Target, the uncharacterized Bacillus subtilis protein YjpA: MYTYLMLTMRTEKFNQEHVAGHYEFLDRLQAEKRLKMFGPFSDATGGAYVIEADSLEEAAEIGHADPLVASGSSELTIKEWKLKK

Starting antibody Fv: VH: EVQLLESGGGLVQPGGSLRLSCAASGFTVIDYIMSWVRQAPGKGLEWVSSILEFSDDTYYADSVKGRFTISRDNSKNTLYLQMNSLRAEDTAVYYCARVLYLVSLYEDDEDVWGQGTTVTVSS VL: QAVLTQPASLSASPGASASLTCTLRSGIDVGFKNVYWYQQKPGSPPQYLLRYLSDSDKQQGSGVPSRFSGSKDASANAGILLISGLQSEDEADYYCMIWPPIALVFGGGTKLTVL

The site combines a helical face, running from Gln16 to Glu32, with a strand bearing Lys36, Met37, Phe38 and Pro40 and the adjoining loops. Binder residues are prefixed HC (heavy chain) or LC (light chain), and unprefixed residues belong to the target. Numbering is sequential along each chain. All structures and binding changes come from computation, and none is measured experimentally.

## Trial 1: CDR-L2

Modeling LC Asp57Thr suggests essentially unchanged binding. The aspartate hydrogen-bonds to Gln30, which the threonine only grazes. A new backbone hydrogen bond from HC Leu102 to Gln30 may compensate. The starting design remains the best design so far.

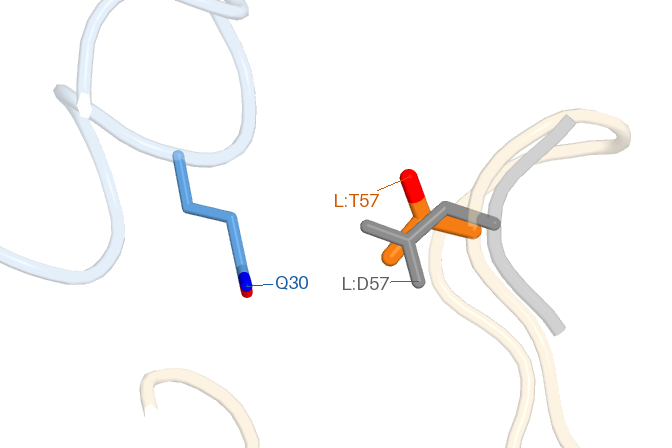
LC Asp57Thr beside Gln30, with the old side chain gray, the new one orange and the target blue. These views use one predicted model apiece and draw its polar contacts as dashes; the text goes by what most predictions agree on, which may be fewer bonds.

## Trial 2: CDR-H3

Here HC Leu102Ser + HC Val103Thr lowers predicted binding and is discarded. The leucine rests against Leu26, Gln30 and Phe38, whereas serine offers only a hydrogen bond to Gln30. The threonine reaches Gln30, Leu35 and Phe38, but two small polar residues probably cover this largely hydrophobic patch poorly.

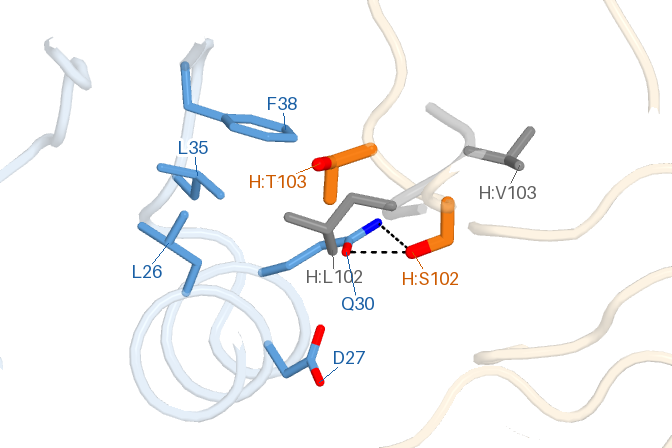
HC Leu102Ser + HC Val103Thr with Leu26, Gln30, Leu35 and Phe38.

## Trial 3: CDR-H2 and CDR-L1

Modeling suggests that, with HC Thr58Ser + LC Phe32Asp, the binder probably loses affinity. The serine preserves the backbone hydrogen bond to Gln16. The phenylalanine spans Arg28 and Ala31, while aspartate reaches only Arg28, so reduced packing may contribute. Neither mutation is kept.

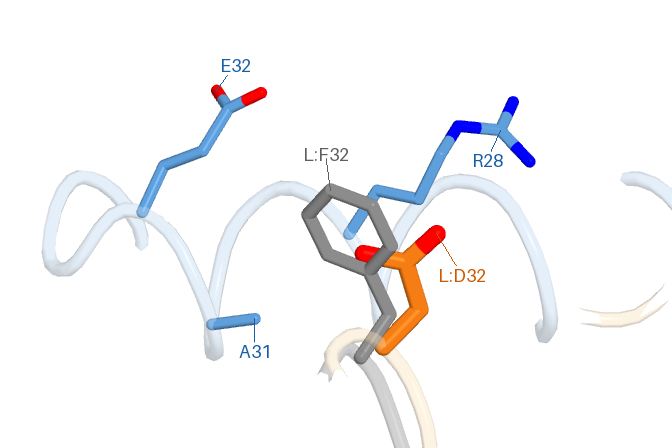
LC Phe32Asp with Arg28, Ala31 and Glu32.

## Trial 4: CDR-H3, CDR-L1 and CDR-L3

The HC Leu105Val + LC Val35Ile + LC Pro100Ile change decreases predicted affinity and is dropped. None of these positions touches the target consistently, before or after. HC Tyr101 loses its packing against Asp27 and Phe38, so the effect may be indirect, through loop shape.

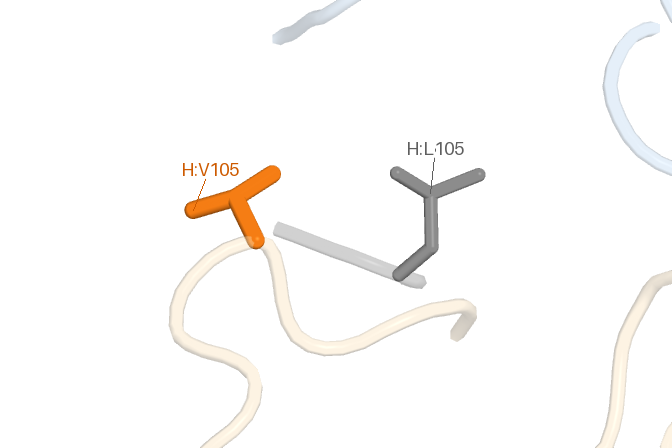
HC Leu105Val, with the old binder overlaid on the new pose and no target residue near enough to draw.

## Trial 5: CDR-L1 and CDR-L3

The predicted outcome of LC Phe32Tyr + LC Trp99Arg + LC Pro101Glu is improved binding. Tyrosine preserves the packing against Arg28 and Ala31, and glutamate lies against Ala20 where proline met Tyr23. Arginine, like tryptophan, makes only marginal contact, but its charge may suit nearby Glu24 and Asp27. Elsewhere, HC Ile33 gains Tyr23 and HC Leu102 gains Asp27 and Leu35, while HC Tyr101 loses its hydrogen bonds. The three contributions cannot be separated, and this variant becomes the best design so far.

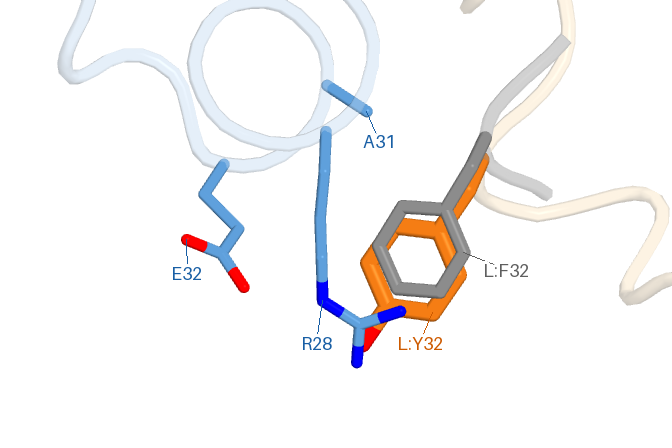
LC Phe32Tyr with Arg28, Ala31 and Glu32.

## Trial 6: CDR-H3 and CDR-L3

Modeling HC Leu105Trp + LC Glu101Phe suggests far poorer binding. The leucine now lies against Leu35, Met37 and Phe38, whereas tryptophan meets Leu35 and Lys36. Phenylalanine keeps Ala20 and adds Glu24. HC Leu102 loses Leu26 and Asp27, so the added bulk may unseat neighboring residues. Both mutations are discarded.

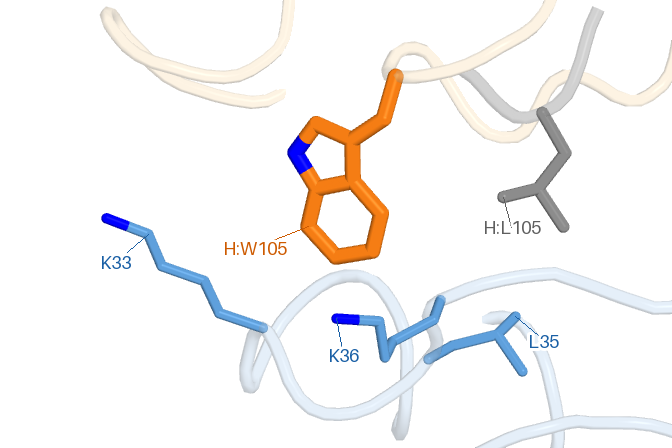
HC Leu105Trp with Lys33, Leu35 and Lys36, the old binder overlaid on the new pose.

## Trial 7: CDR-H3

Here HC Tyr101Phe raises predicted binding, giving a new best design so far. Both rings sit against Tyr23, so the contacts do not explain the gain. The tyrosine no longer hydrogen-bonds to the target after trial 5, and removing its hydroxyl may avoid the cost of burying an unpaired polar group.

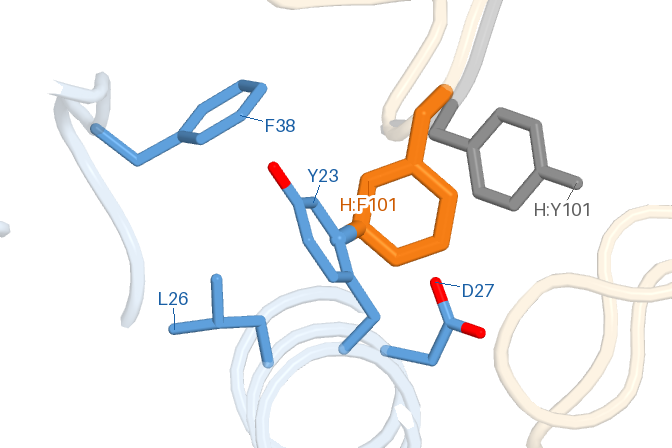
HC Tyr101Phe with Tyr23, Leu26, Asp27 and Phe38.

## Trial 8: CDR-L3

Modeling suggests that, with LC Arg99Tyr, the binder loses affinity. Tyrosine packs against Asp27 and hydrogen-bonds to it, while arginine only skirts Glu24 and Asp27. A positive charge beside this acidic pair seems more valuable than the closer contact. The arginine stays.

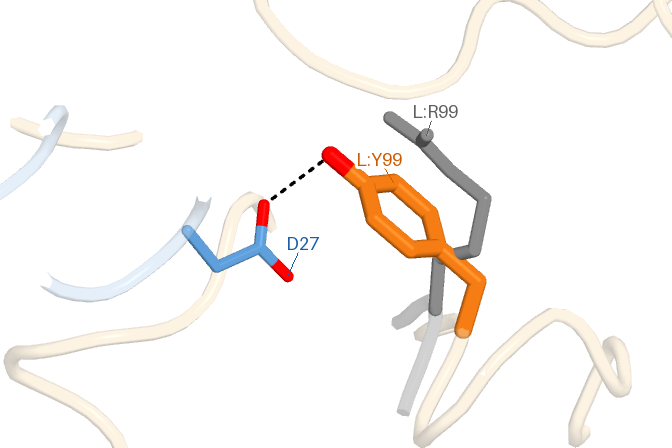
LC Arg99Tyr beside Asp27.

## Trial 9: CDR-L3

The LC Glu101Tyr change decreases predicted affinity and is not kept. Tyrosine retains the Ala20 contact and the backbone hydrogen bond to Glu24, and adds packing against Gly21 and Glu24. However, hydrogen bonds from LC Asn34 to Gln30 and from LC Ser54 to target Lys33 disappear, suggesting that the ring shifts the light chain.

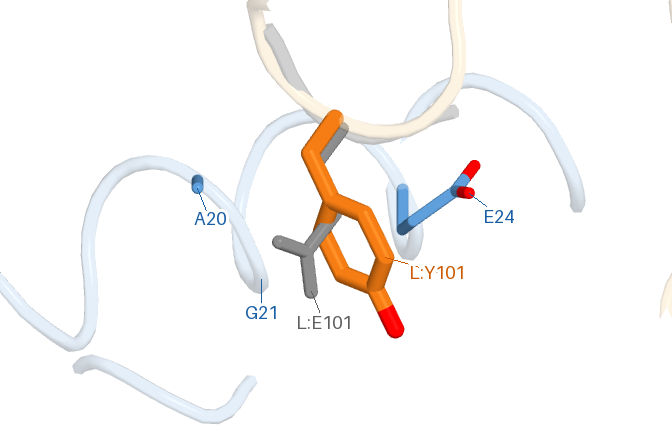
LC Glu101Tyr with Ala20, Gly21 and Glu24.

## Trial 10: CDR-H2

The predicted outcome of HC Phe54Gly + HC Ser55Asp + HC Asp57Ile is no appreciable change in binding. Glycine gives up the ring's packing against Pro40 and Ser42. The salt bridge to Arg10 passes from HC Asp57 to HC Asp55, and isoleucine meets Phe14 as well as Gln16. These exchanges may cancel out, and none is carried forward.

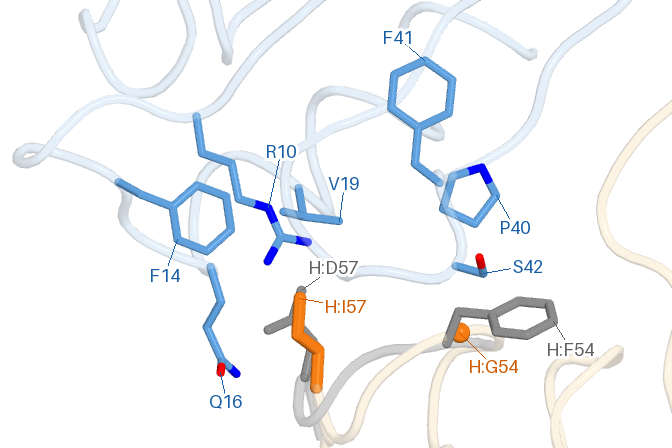
HC Phe54Gly + HC Asp57Ile with Arg10, Phe14, Gln16, Pro40 and Ser42.

## Trial 11: CDR-H3

Modeling HC Leu102Thr + HC Tyr106Phe suggests poorer binding, and the pair is dropped. The leucine contacts Leu26, Asp27, Gln30, Leu35 and Phe38, but threonine makes only a backbone hydrogen bond to Gln30. The phenylalanine also loses the tyrosine's contact with Phe38. As in trial 2, lost hydrophobic coverage is a likely cause.

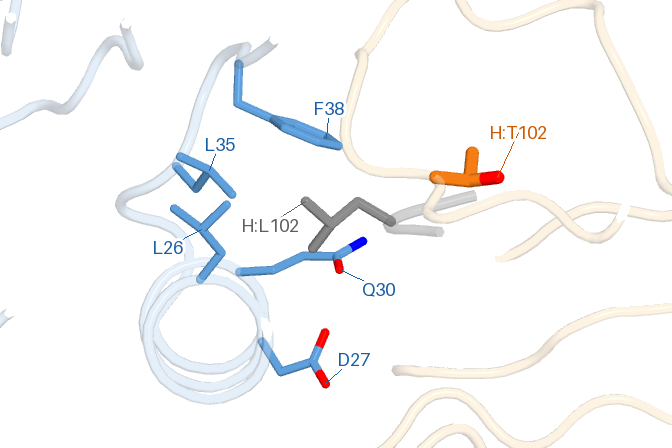
HC Leu102Thr with Leu26, Asp27, Gln30, Leu35 and Phe38.

## Trial 12: CDR-H2

Here HC Phe54Gly + HC Asp57Ile keeps predicted binding about steady and is not adopted. Packing against Pro40 and Ser42 is again lost, and this time nothing replaces the salt bridge to Arg10. Both appear dispensable, at least when isoleucine covers Phe14 and Gln16.

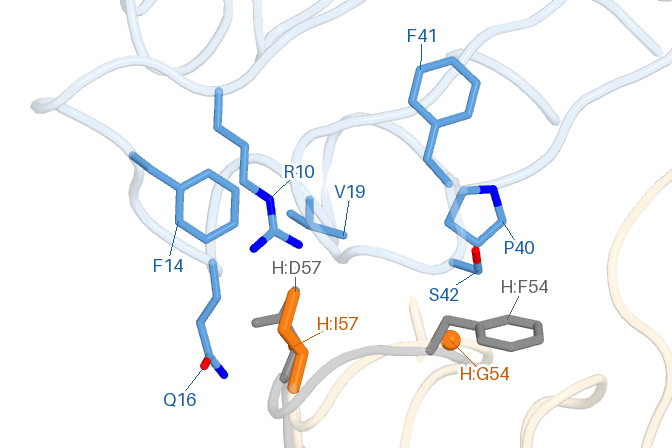
HC Phe54Gly + HC Asp57Ile with Arg10, Phe14, Gln16, Pro40 and Ser42.

## Trial 13: CDR-H2 and CDR-H3

Modeling suggests that, with HC Asp57Leu + HC Phe101Trp + HC Tyr106Met, the binder roughly retains its affinity. Leucine trades the Arg10 salt bridge for contacts with Phe14 and Val19, and methionine maintains contact with Phe38. Tryptophan extends beyond Tyr23 to Leu26 and Phe38 and hydrogen-bonds to Asp27, but HC Leu102 loses Leu26, perhaps through competition for the same surface. The best design so far is unchanged.

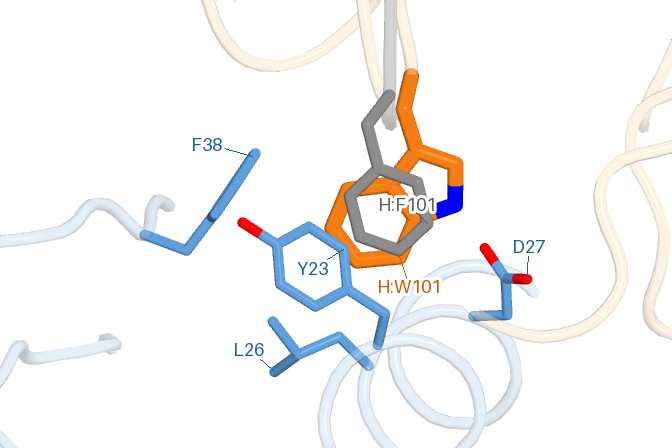
HC Phe101Trp with Tyr23, Leu26, Asp27 and Phe38.

## Trial 14: CDR-H3 and CDR-L1

The HC Phe101Tyr + LC Tyr32Asp change sharply decreases predicted affinity and is rejected. The first mutation keeps the Tyr23 contact but reverses the favorable step of trial 7. The second loses the Ala31 contact and a hydrogen bond to Arg28. LC Lys33 also loses its salt bridges to Glu24 and Asp27, and LC Glu101 sits close to the like-charged Glu24. Extra negative charge plausibly disturbs pairing with this acidic stretch.

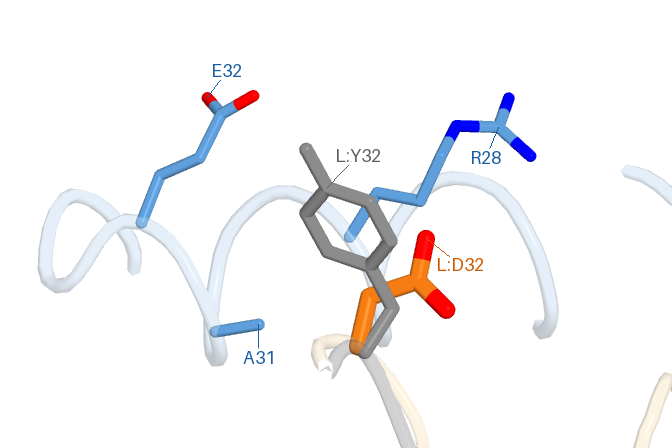
LC Tyr32Asp with Arg28, Ala31 and Glu32.

## Trial 15: CDR-H2 and CDR-H3

The predicted outcome of HC Glu53Arg + HC Leu105Val is a large loss of binding. Beforehand, the glutamate rests on Pro40 and the leucine on Leu35, Met37 and Phe38. The variant cannot be placed reliably on the target, so no new contacts are available to explain the loss. It is discarded.

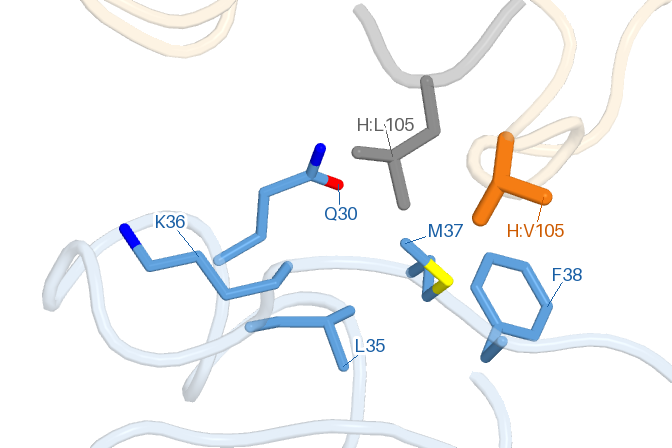
HC Leu105Val with Gln30, Leu35, Lys36, Met37 and Phe38.

## Trial 16: CDR-H1, CDR-H2 and CDR-L3

Modeling HC Ile33Ala + HC Glu53Val + LC Glu101Leu suggests far poorer binding, and the set is dropped. Before mutation, HC Ile33 contacts Tyr23, HC Glu53 contacts Pro40, and LC Glu101 engages Ala20 and Glu24. The variant's position is again too uncertain to interpret. Trials 15 and 16 both replace HC Glu53, which hints at its importance without isolating it.

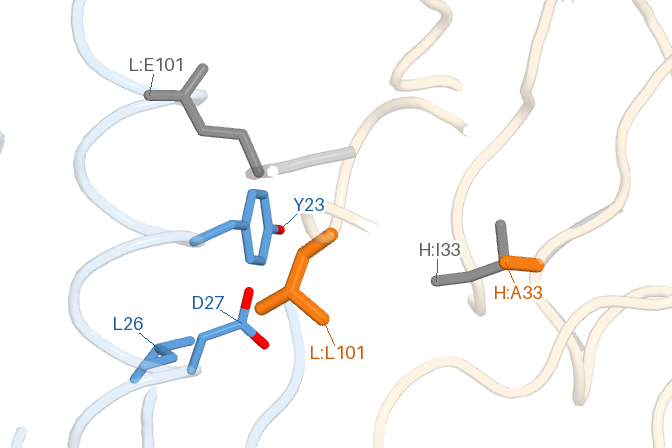
HC Ile33Ala + LC Glu101Leu with Tyr23, Leu26 and Asp27, the old binder overlaid on the new pose.

## Trial 17: CDR-H2 and CDR-H3

Here HC Phe54Tyr + HC Asp57Trp + HC Phe101Leu keeps predicted binding about steady. Tyrosine holds Ser42 but not Pro40. Tryptophan replaces the salt bridge with broad packing across Arg10, Phe14, Gln16 and Val19. This may offset the leucine's loss of Tyr23 and a broken salt bridge between LC Lys33 and Asp27. None of the three is kept.

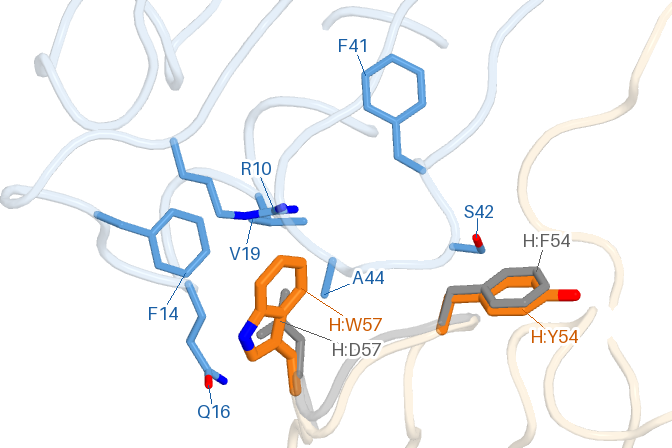
HC Phe54Tyr + HC Asp57Trp with Arg10, Phe14, Gln16, Val19 and Ser42.

## Trial 18: CDR-H2 and CDR-H3

Modeling suggests that, with HC Asp57Ile + HC Val103Phe, the binder gains a little affinity, and both mutations are kept. Isoleucine again exchanges the Arg10 salt bridge for contact with Phe14. Whereas valine only brushes Gln30, phenylalanine lies along Leu35, Lys36, Met37 and Phe38. The added nonpolar coverage may explain the gain, although neither mutation is tested alone.

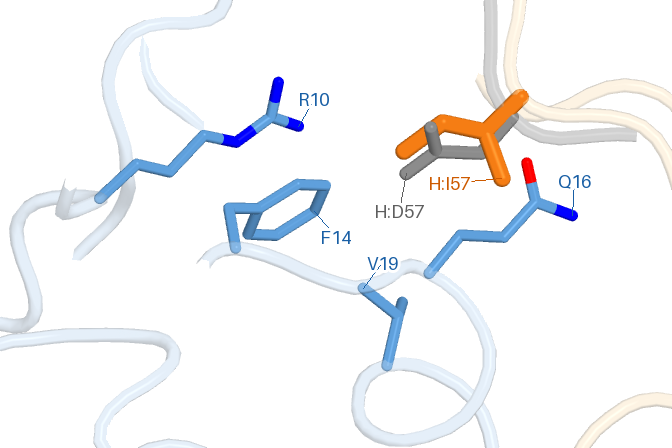
HC Asp57Ile with Arg10, Phe14, Gln16 and Val19.

## Final design and target preferences

The best design overall comes from trial 18 and is predicted to bind far better than the start, with a confidently modeled interface. It carries HC Asp57Ile + HC Tyr101Phe + HC Val103Phe + LC Phe32Tyr + LC Trp99Arg + LC Pro101Glu.

Final sequence: VH: EVQLLESGGGLVQPGGSLRLSCAASGFTVIDYIMSWVRQAPGKGLEWVSSILEFSDITYYADSVKGRFTISRDNSKNTLYLQMNSLRAEDTAVYYCARVLFLFSLYEDDEDVWGQGTTVTVSS VL: QAVLTQPASLSASPGASASLTCTLRSGIDVGYKNVYWYQQKPGSPPQYLLRYLSDSDKQQGSGVPSRFSGSKDASANAGILLISGLQSEDEADYYCMIRPEIALVFGGGTKLTVL

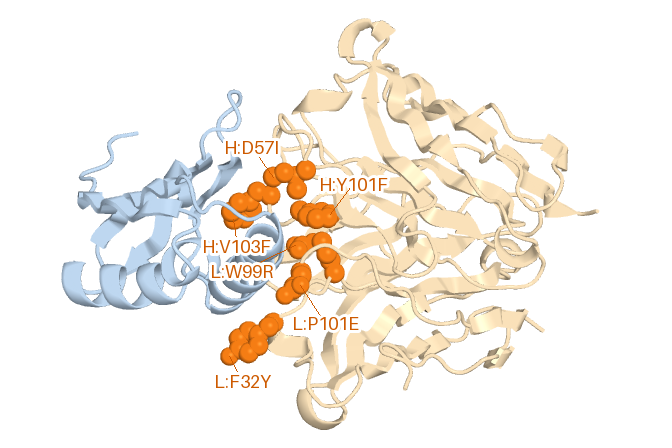
The final complex, with the target pale blue, the binder pale orange and side chains that differ from the start as orange spheres.

The predictions favor a hydrophobic CDR-H3 at the center of the interface. HC Phe101, preferred over tyrosine, joins HC Ile33 against Tyr23. HC Leu102 bridges the helix and strand around Leu26 and Phe38, and HC Phe103 covers Leu35 through Phe38.

In the light chain, they favor positive charges at LC Lys33 and LC Arg99, both salt-bridged to Asp27 in the final model, and an aromatic ring at LC position 32 over Arg28 and Ala31. Small polar residues nearby supply hydrogen bonds to Gln30 and target Lys33. In CDR-H2, HC positions 54 and 57 tolerate varied side chains, including nonpolar ones facing Phe14 from HC position 57, whereas HC Glu53 is safest left intact.

The predictions disfavor tyrosine at LC positions 99 and 101, despite its added contacts. On the weaker evidence of combined mutations, they also argue against small polar residues at HC position 102, valine or tryptophan at HC position 105, and aspartate at LC position 32.